# Reading a Minibinder's Interface on Pectate Lyase

The target is pectate lyase from Chitinophaga sp. CF418, possibly a single domain of it.

Target sequence: MGDGSQAEDQKPIFRLENGAVLKNVKIGAPGCDGVHVYGNATLENVQWPDVGEDAMTLKSKGTVTLTNCVAQKAYDKILQINADGTIILNNFKATTFGKVLRTNGSGQYAVTVTINGGTFSGGTNIVCTESVNLRVRYRNITTSSVTKLWEVPNSSQVSTY

Starting binder sequence: QSLEEFVKEFEAYLGIDPISFVLEEDNDDYSVYVADYIDEDGEPQRIRVKATKKGNILAAENQ

The structures and binding outcomes described here all come from a structure prediction model, not from laboratory measurement.

## L58I/A59R

In the starting design, the reference to begin with, binder Leu58 packs against target Glu17 and shares a backbone-backbone hydrogen bond with target Val21. Its neighbor Ala59 only grazes Val21. What happens if Leu58 becomes Ile and Ala59 becomes Arg?

Prediction: the variant ranks higher and becomes the new reference. Ile58 keeps the backbone bond but loses the Glu17 packing, while Arg59 now packs on Val21. The longer Arg side chain probably helps by covering more of the target, even though its charge sits near that of target Lys23.

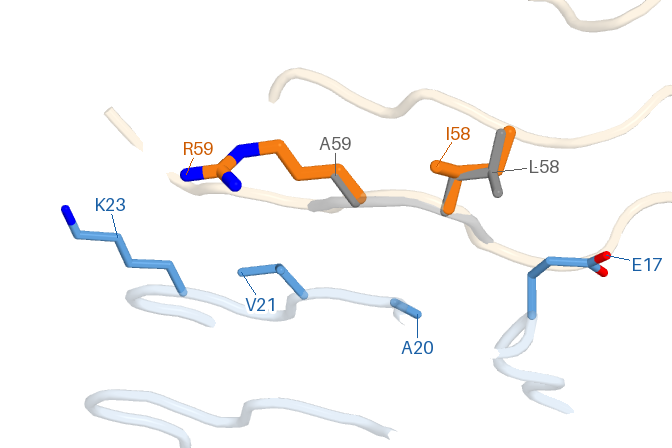
L58I/A59R in close-up, old side chains gray, new ones orange and target residues, including Glu17, Val21 and Lys23, blue. The close-ups each come from a single predicted structure, whose polar contacts are dashed; some don't hold up in repeat predictions, and the text doesn't count them.

## A60K/E61Y

Binder Ala60 forms backbone-backbone hydrogen bonds with target Val21 and Lys23. Glu61 packs on Lys23 and makes a salt bridge with it. Can this strand accept Lys at 60 and Tyr at 61?

Prediction: it ranks far lower, so the reference stays. The model no longer settles on a clear placement for the binder. A likely factor is the loss of Glu61's negative charge beside Lys23, though the two edits can't be separated.

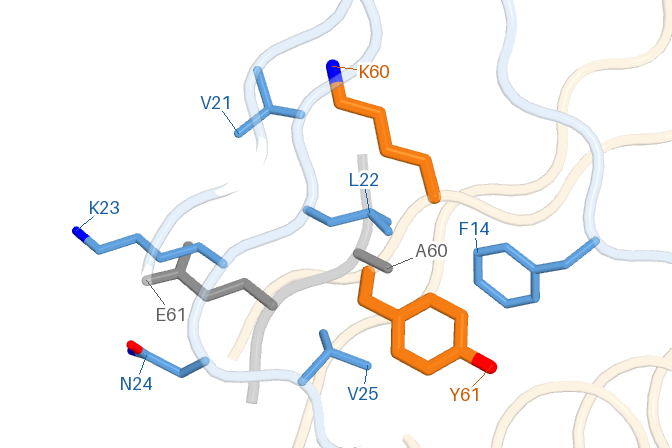
A60K/E61Y laid onto the earlier design's pose, near target Val21, Lys23 and Asn24.

## F10A/Y13F

On the first helix, binder Phe10 packs on target Phe14. Tyr13 reaches a wider patch (Pro12, Phe14, Ile27, Cys32, Gly34 and Val35) and its side chain hydrogen-bonds to the backbone of Val35. How much is lost if Phe10 shrinks to Ala and Tyr13 gives up its hydroxyl as Phe?

Prediction: very little, as the variant ranks level with the reference, which is kept. Ala10 has no steady contact, but Phe13 still covers most of the patch and adds Ile13. Retained aromatic packing may explain the small effect.

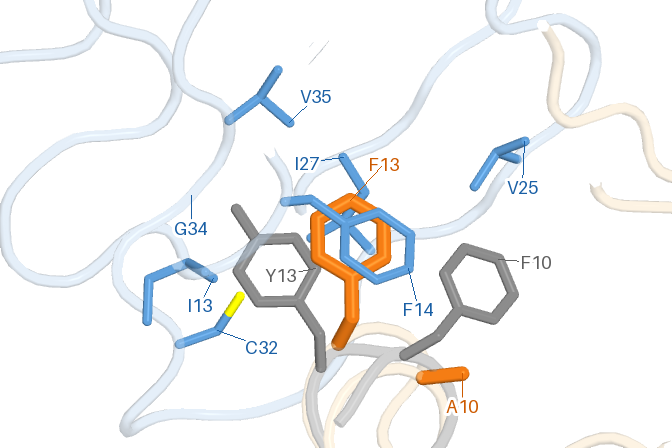
F10A/Y13F in close-up, with target Phe14, Ile27 and Val35 among the residues drawn.

## E40M/E61D

Two acidic residues change here. Binder Glu40 has a salt bridge with target Lys26, and Glu61 has both packing and a salt bridge with Lys23. Would Met at 40 and the shorter Asp at 61 serve as well?

Prediction: no, this one ranks lower and is set aside. Met40 packs on Gly28 and Pro49. Asp61 still packs on Lys23 and hydrogen-bonds to Asn24, but its salt bridge is gone. Binder Asp39 picks up Lys26, so the lost charge pairing is probably only part of the story.

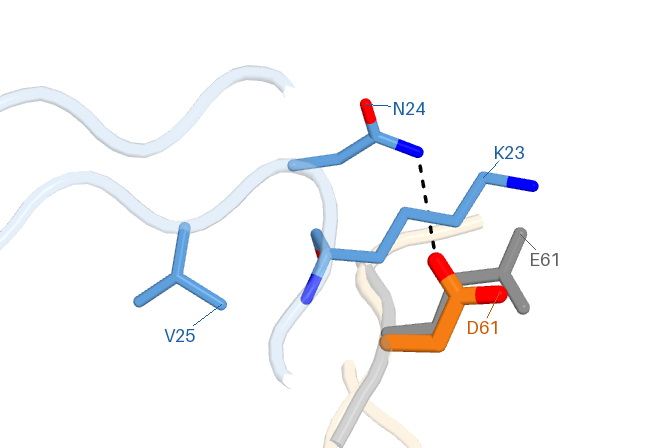
E61D in close-up, beside target Lys23, Asn24 and Val25.

## F10Y/I58Y/E61R

Phe10 packs on target Phe14, Ile58 contributes its backbone bond with Val21, and Glu61 pairs with Lys23. What if 10 and 58 both become Tyr, and 61 becomes Arg?

Prediction: the variant ranks far lower, and the reference holds. No reliable binding pose emerges. Arg61 would place positive charge near positive Lys23, a plausible contributor, but the blame can't be divided among three edits.

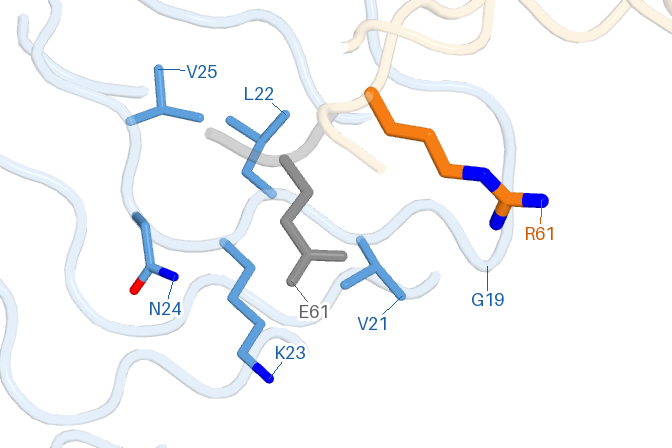
E61R laid onto the earlier design's pose, near target Val21, Lys23 and Asn24.

## E40D/I57M

Both replacements look mild. Glu40, bridged to target Lys26, becomes Asp with the same charge. Ile57, which packs on Phe14, Arg15 and Leu16 and has backbone-backbone hydrogen bonds with Arg15 and Glu17, becomes Met, also nonpolar. Do such modest edits pass?

Prediction: they don't. The variant ranks far lower, its pose is uncertain, and it isn't carried forward. With charge and nonpolar character both preserved, the contacts offer no ready explanation for so large a drop.

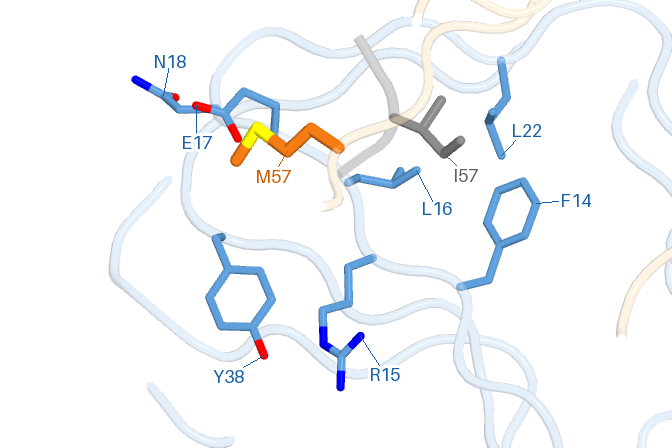
I57M laid onto the earlier design's pose, near target Phe14, Arg15, Leu16 and Glu17.

## K8G/N56E

Binder Lys8 has no steady contact with the target. Asn56 packs on target Glu17 and hydrogen-bonds to it. What follows when Lys8 becomes Gly and Asn56 becomes Glu?

Prediction: this variant ranks lower, leaving the reference in place. Glu56 now sits close to Glu17 without the hydrogen bond, and two negative charges side by side probably repel. Elsewhere, binder Leu14 loses its backbone bond with Gly28.

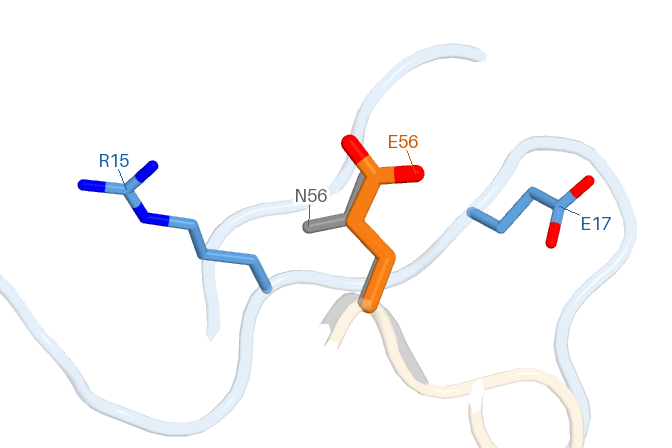
N56E in close-up, beside target Arg15 and Glu17.

## A60K/N62S

Lys is tried again at 60, where Ala60 bonds through its backbone to target Val21 and Lys23. This time its partner is Ser at 62, replacing an Asn that packs on Asn24 and makes backbone hydrogen bonds to Lys23 and Asn24. Does the new company change the result?

Prediction: the variant ranks far lower, again without a dependable pose, and is dropped. Lys60 is much larger than Ala and charged, which may not suit this spot, although Ser62 could share responsibility.

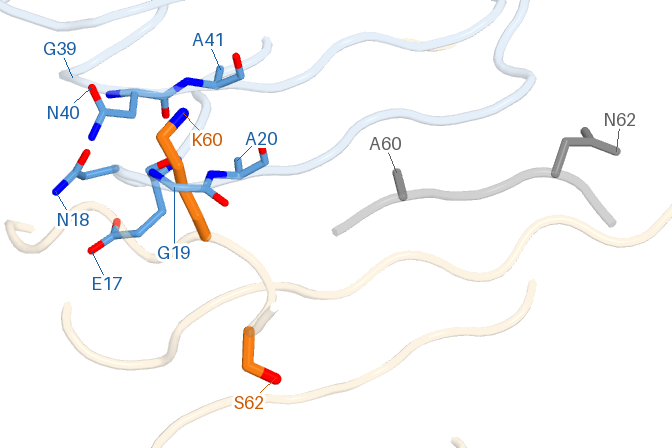
A60K/N62S laid onto the earlier design's pose, with target Glu17, Ala20 and Asn40 among the residues drawn.

## I57Y/N62D

Ile57 packs on target Phe14, Arg15 and Leu16. Asn62 packs on Asn24 and uses its backbone to bond with Lys23 and Asn24. Could Tyr57 offer more surface, and Asp62 a useful charge near Lys23?

Prediction: the variant ranks far lower and the reference remains. The binder has no settled placement. Tyr is bulkier than Ile and may simply not fit at 57, but Asp62 changes at the same time.

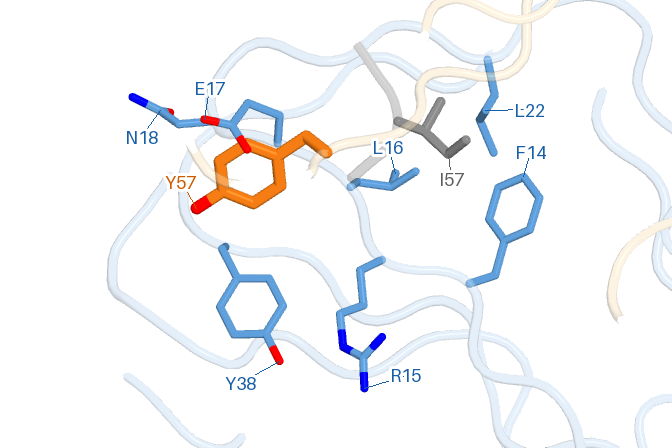
I57Y laid onto the earlier design's pose, near target Phe14, Arg15 and Leu16.

## A12K/G55A/N56G

Ala12 lightly brushes target Pro12 and Ala29, Gly55 comes near Arg15, and Asn56 both packs on and hydrogen-bonds to Glu17. What if they become Lys, Ala and Gly?

Prediction: a far lower rank, and no change of reference. The pose is lost. Gly56 has no side chain with which to hold Glu17, a likely part of the cause, but three simultaneous edits hide their separate effects.

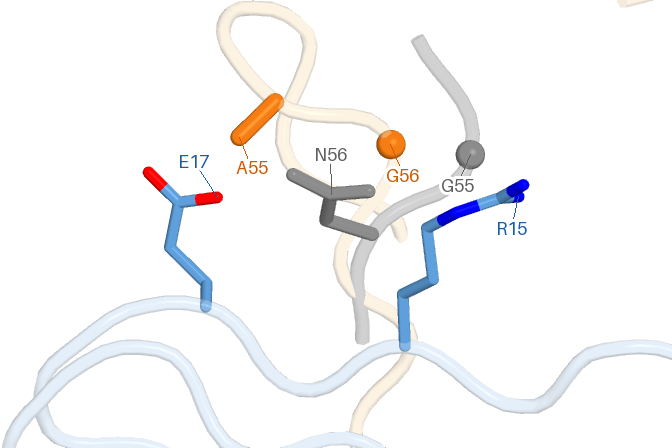
G55A/N56G laid onto the earlier design's pose, near target Arg15 and Glu17.

## A12V/T52N/E61D

This set enlarges Ala12 to Val, swaps Thr52, which packs on target Glu17, for Asn, and shortens Glu61, the partner of Lys23, to Asp. Do the extra reach at 12 and the new polar group at 52 pay off?

Prediction: the variant ranks lower and is not adopted. Val12 does pack on Pro12, and Asn52 does hydrogen-bond to Glu17. Asp61 still packs on Lys23 but without the salt bridge, a loss that may outweigh those gains.

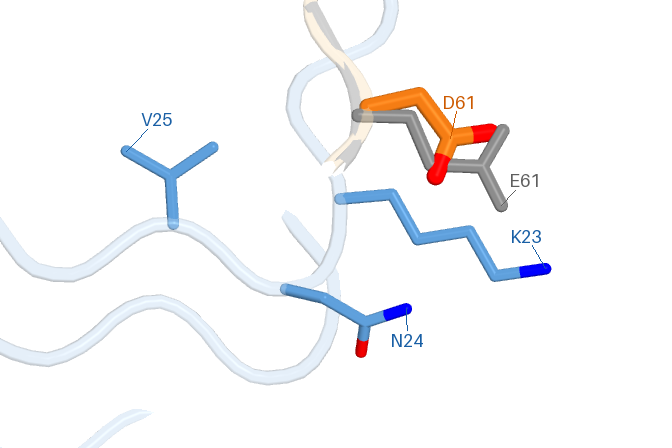
E61D in close-up, beside target Lys23, Asn24 and Val25.

## E40F/E61A/N62I

Here Glu40 gives up its salt bridge with target Lys26 to become Phe, Glu61 gives up its own with Lys23 to become Ala, and Asn62, which packs on Asn24, becomes Ile. Can nonpolar side chains replace polar ones?

Prediction: as a set, they rank far lower, and the reference stands. No trustworthy pose remains. Removing the negative charge at 61 probably hurts, but this trial alone can't say what Phe40 or Ile62 does.

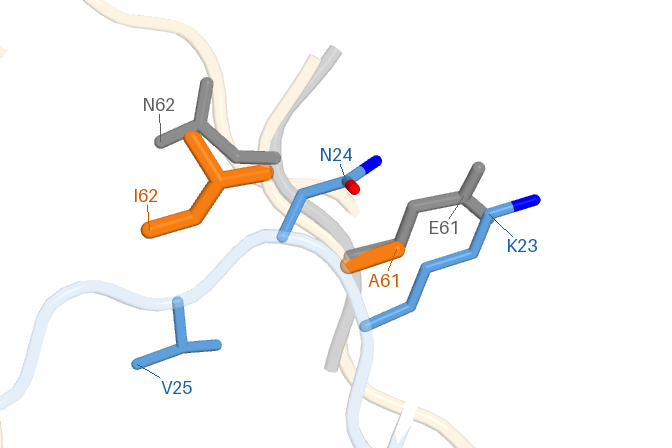
E61A/N62I in close-up, near target Lys23, Asn24 and Val25.

## L14Q/E61H

Binder Leu14 packs on target Ile27 and shares a backbone-backbone hydrogen bond with Gly28. Glu61 pairs with Lys23. What do Gln14 and His61 do?

Prediction: the variant ranks lower and goes no further. Gln14 has no steady contact, and His61 packs on Lys23 without a salt bridge. Binder Tyr13 also loses its contacts with Val35. A polar Gln is probably a poor match for nonpolar Ile27.

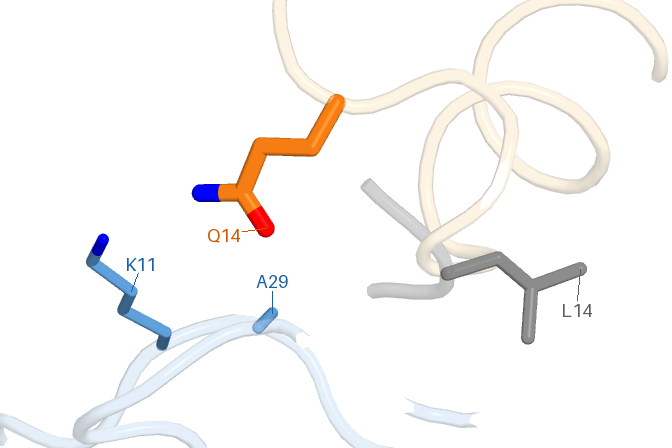
L14Q, with the old binder laid onto the new pose, near target Lys11 and Ala29.

## F10H/L14R/A60E

Phe10 packs on target Phe14, Leu14 on Ile27, and Ala60 holds Val21 and Lys23 through its backbone. Would His, Arg and Glu be tolerated in their places?

Prediction: the variant ranks far lower, with no clear pose, and the reference is unchanged. All three replacements are more polar, which likely suits these largely nonpolar contacts badly. Which one matters most is unknown.

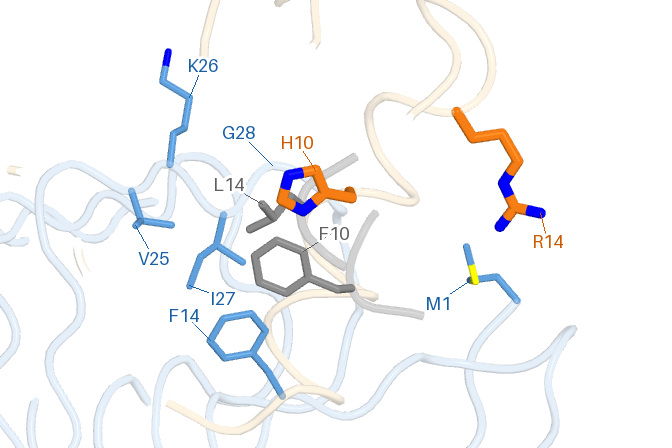
F10H/L14R laid onto the earlier design's pose, with target Phe14, Lys26 and Ile27 among the residues drawn.

## I47R/I58T

Ile47 only skims target Val25, and Ile58 bonds through its backbone to Val21. Can Arg47 and Thr58 take over?

Prediction: the variant ranks far lower and is left behind. The binder shifts to a different pose, in which Thr58's backbone pairs with Arg15 instead and Arg47 touches nothing steadily. Placing a charge where a nonpolar side chain sat may contribute.

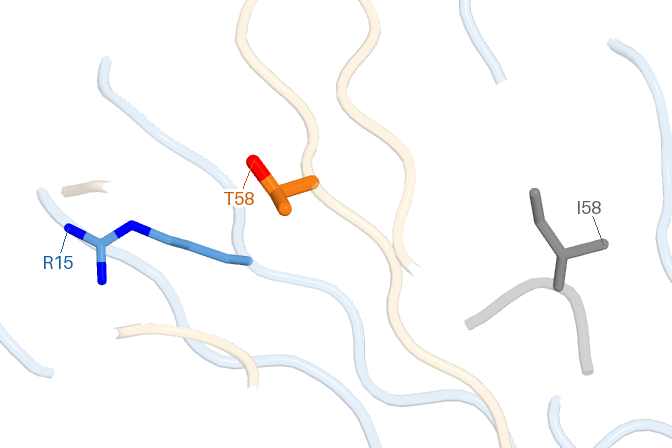
I58T, with the old binder laid onto the new pose, near target Arg15.

## E9S/L14M/E40F

Glu9 scarcely meets target Pro12. Leu14 packs on Ile27 and has its backbone bond with Gly28, and Glu40 has its salt bridge with Lys26. What if they become Ser, Met and Phe?

Prediction: this variant ranks higher and becomes the reference. Ser9 packs on Ile13, Phe40 on Gly28 and Ala29, and Met14 on Ile13, Phe14, Val25, Lys26 and Ile27. Binder Phe6 also gains Phe14. Broader nonpolar contact probably outweighs the lost salt bridge, though the credit belongs to the set.

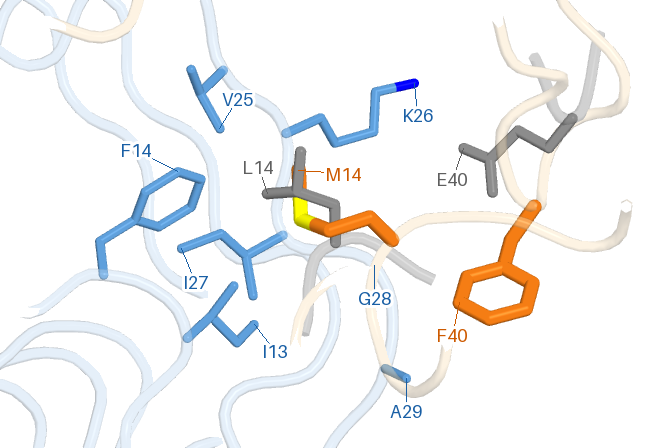
L14M/E40F in close-up, with target Phe14, Ile27, Gly28 and Ala29 among the residues drawn.

## S2T/F6L/I16V

In the new reference, binder Phe6 packs on target Phe14, while Ser2 and Ile16 have no steady contact. Does trimming Phe6 to Leu, alongside Thr2 and Val16, matter?

Prediction: the variant ranks lower, so the reference stays. Leu6 no longer reaches the target steadily, and binder Tyr13 loses a backbone bond with Ala29. Leu's smaller, non-aromatic side chain may be less suited to Phe14.

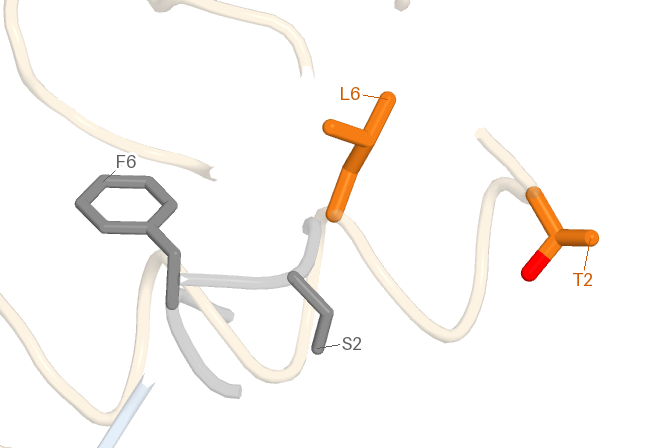
S2T/F6L, with the old binder laid onto the new pose and no target residue close enough to be drawn.

## F6L/K8E/I58L

Leu6 returns, now with Glu in place of the contact-free Lys8 and with Ile58 changed back to Leu. Ile58 currently has only its backbone bond with target Val21. Would Leu58 add something?

Prediction: the variant ranks lower and is not kept. Leu58 regains packing on Glu17, Leu6 this time stays on Phe14, and binder Glu5 gains a salt bridge with Arg15. Tyr13 loses Gly31. The contacts gained would suggest a better result, so they don't explain this one.

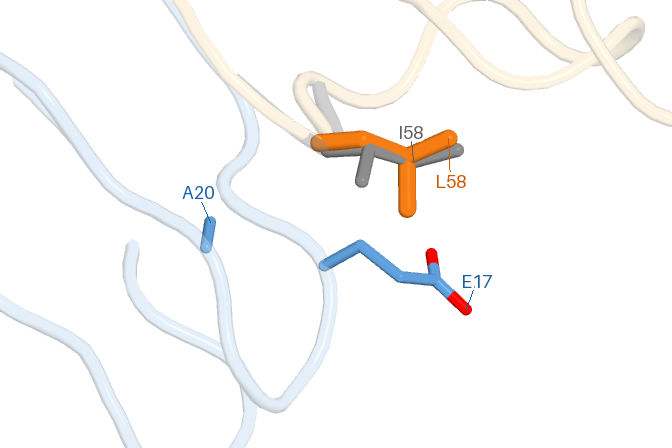
I58L in close-up, beside target Glu17 and Ala20.

## V7A/I58L

Leu58 appears once more, with Phe6 left intact and the contact-free Val7 reduced to Ala. Does Leu58 fare better in this setting?

Prediction: it ranks lower as well, and the reference is retained. Leu58 packs on target Glu17 as before, but Phe6 loses Phe14, Tyr13 loses Gly31 and Asn62 loses its backbone bond to Asn24. These losses elsewhere probably cost more than the added packing returns.

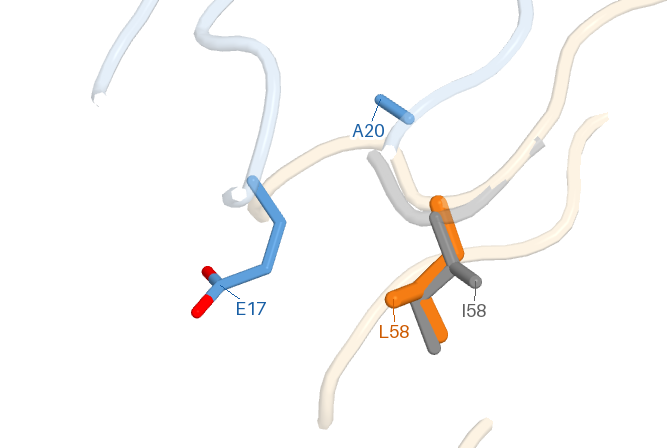
I58L in close-up, beside target Glu17 and Ala20.

## The final design

The best design overall is the one reached with E9S/L14M/E40F on top of L58I/A59R. It is predicted to rank far higher than the starting design, with a confident interface.

Final binder sequence: QSLEEFVKSFEAYMGIDPISFVLEEDNDDYSVYVADYIDFDGEPQRIRVKATKKGNIIRAENQ

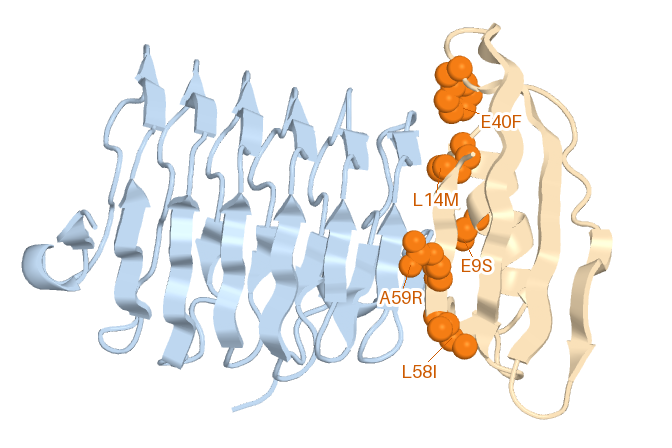
The whole final complex, target pale blue and binder pale orange, with side chains that differ from the start as orange spheres.

## What this target wants from a binder

Every variant combines edits, so these lessons are what the predictions favor, not proven effects of single residues.

The last strand carries much of the interface. At 57, the predictions favor keeping Ile, since the sets with Met and Tyr both fall far. At 58, Ile is the safer choice: sets with Leu, Thr or Tyr all rank lower, even when Leu adds packing. At 60, small Ala is favored over Lys or Glu. At 61, Glu suits target Lys23, and every set that replaces it loses rank. Asn is favored at 56, beside Glu17, where another acid is a poor match, and at 62, near Asn24.

The helix and the loop after it want nonpolar side chains. Met14 spans the patch from Ile13 to Ile27, whereas Gln or Arg there accompanies a fall. An aromatic at 6 looks useful against Phe14. Position 10 is less clear, because Ala there, paired with Phe13, costs almost nothing.

Position 40 depends on its surroundings. Phe40 belongs to a set that falls far and to one that rises, so it seems acceptable when Glu61 and Asn62 are intact. Above all, avoid disturbing the last strand, and don't judge an edit by its new contacts alone.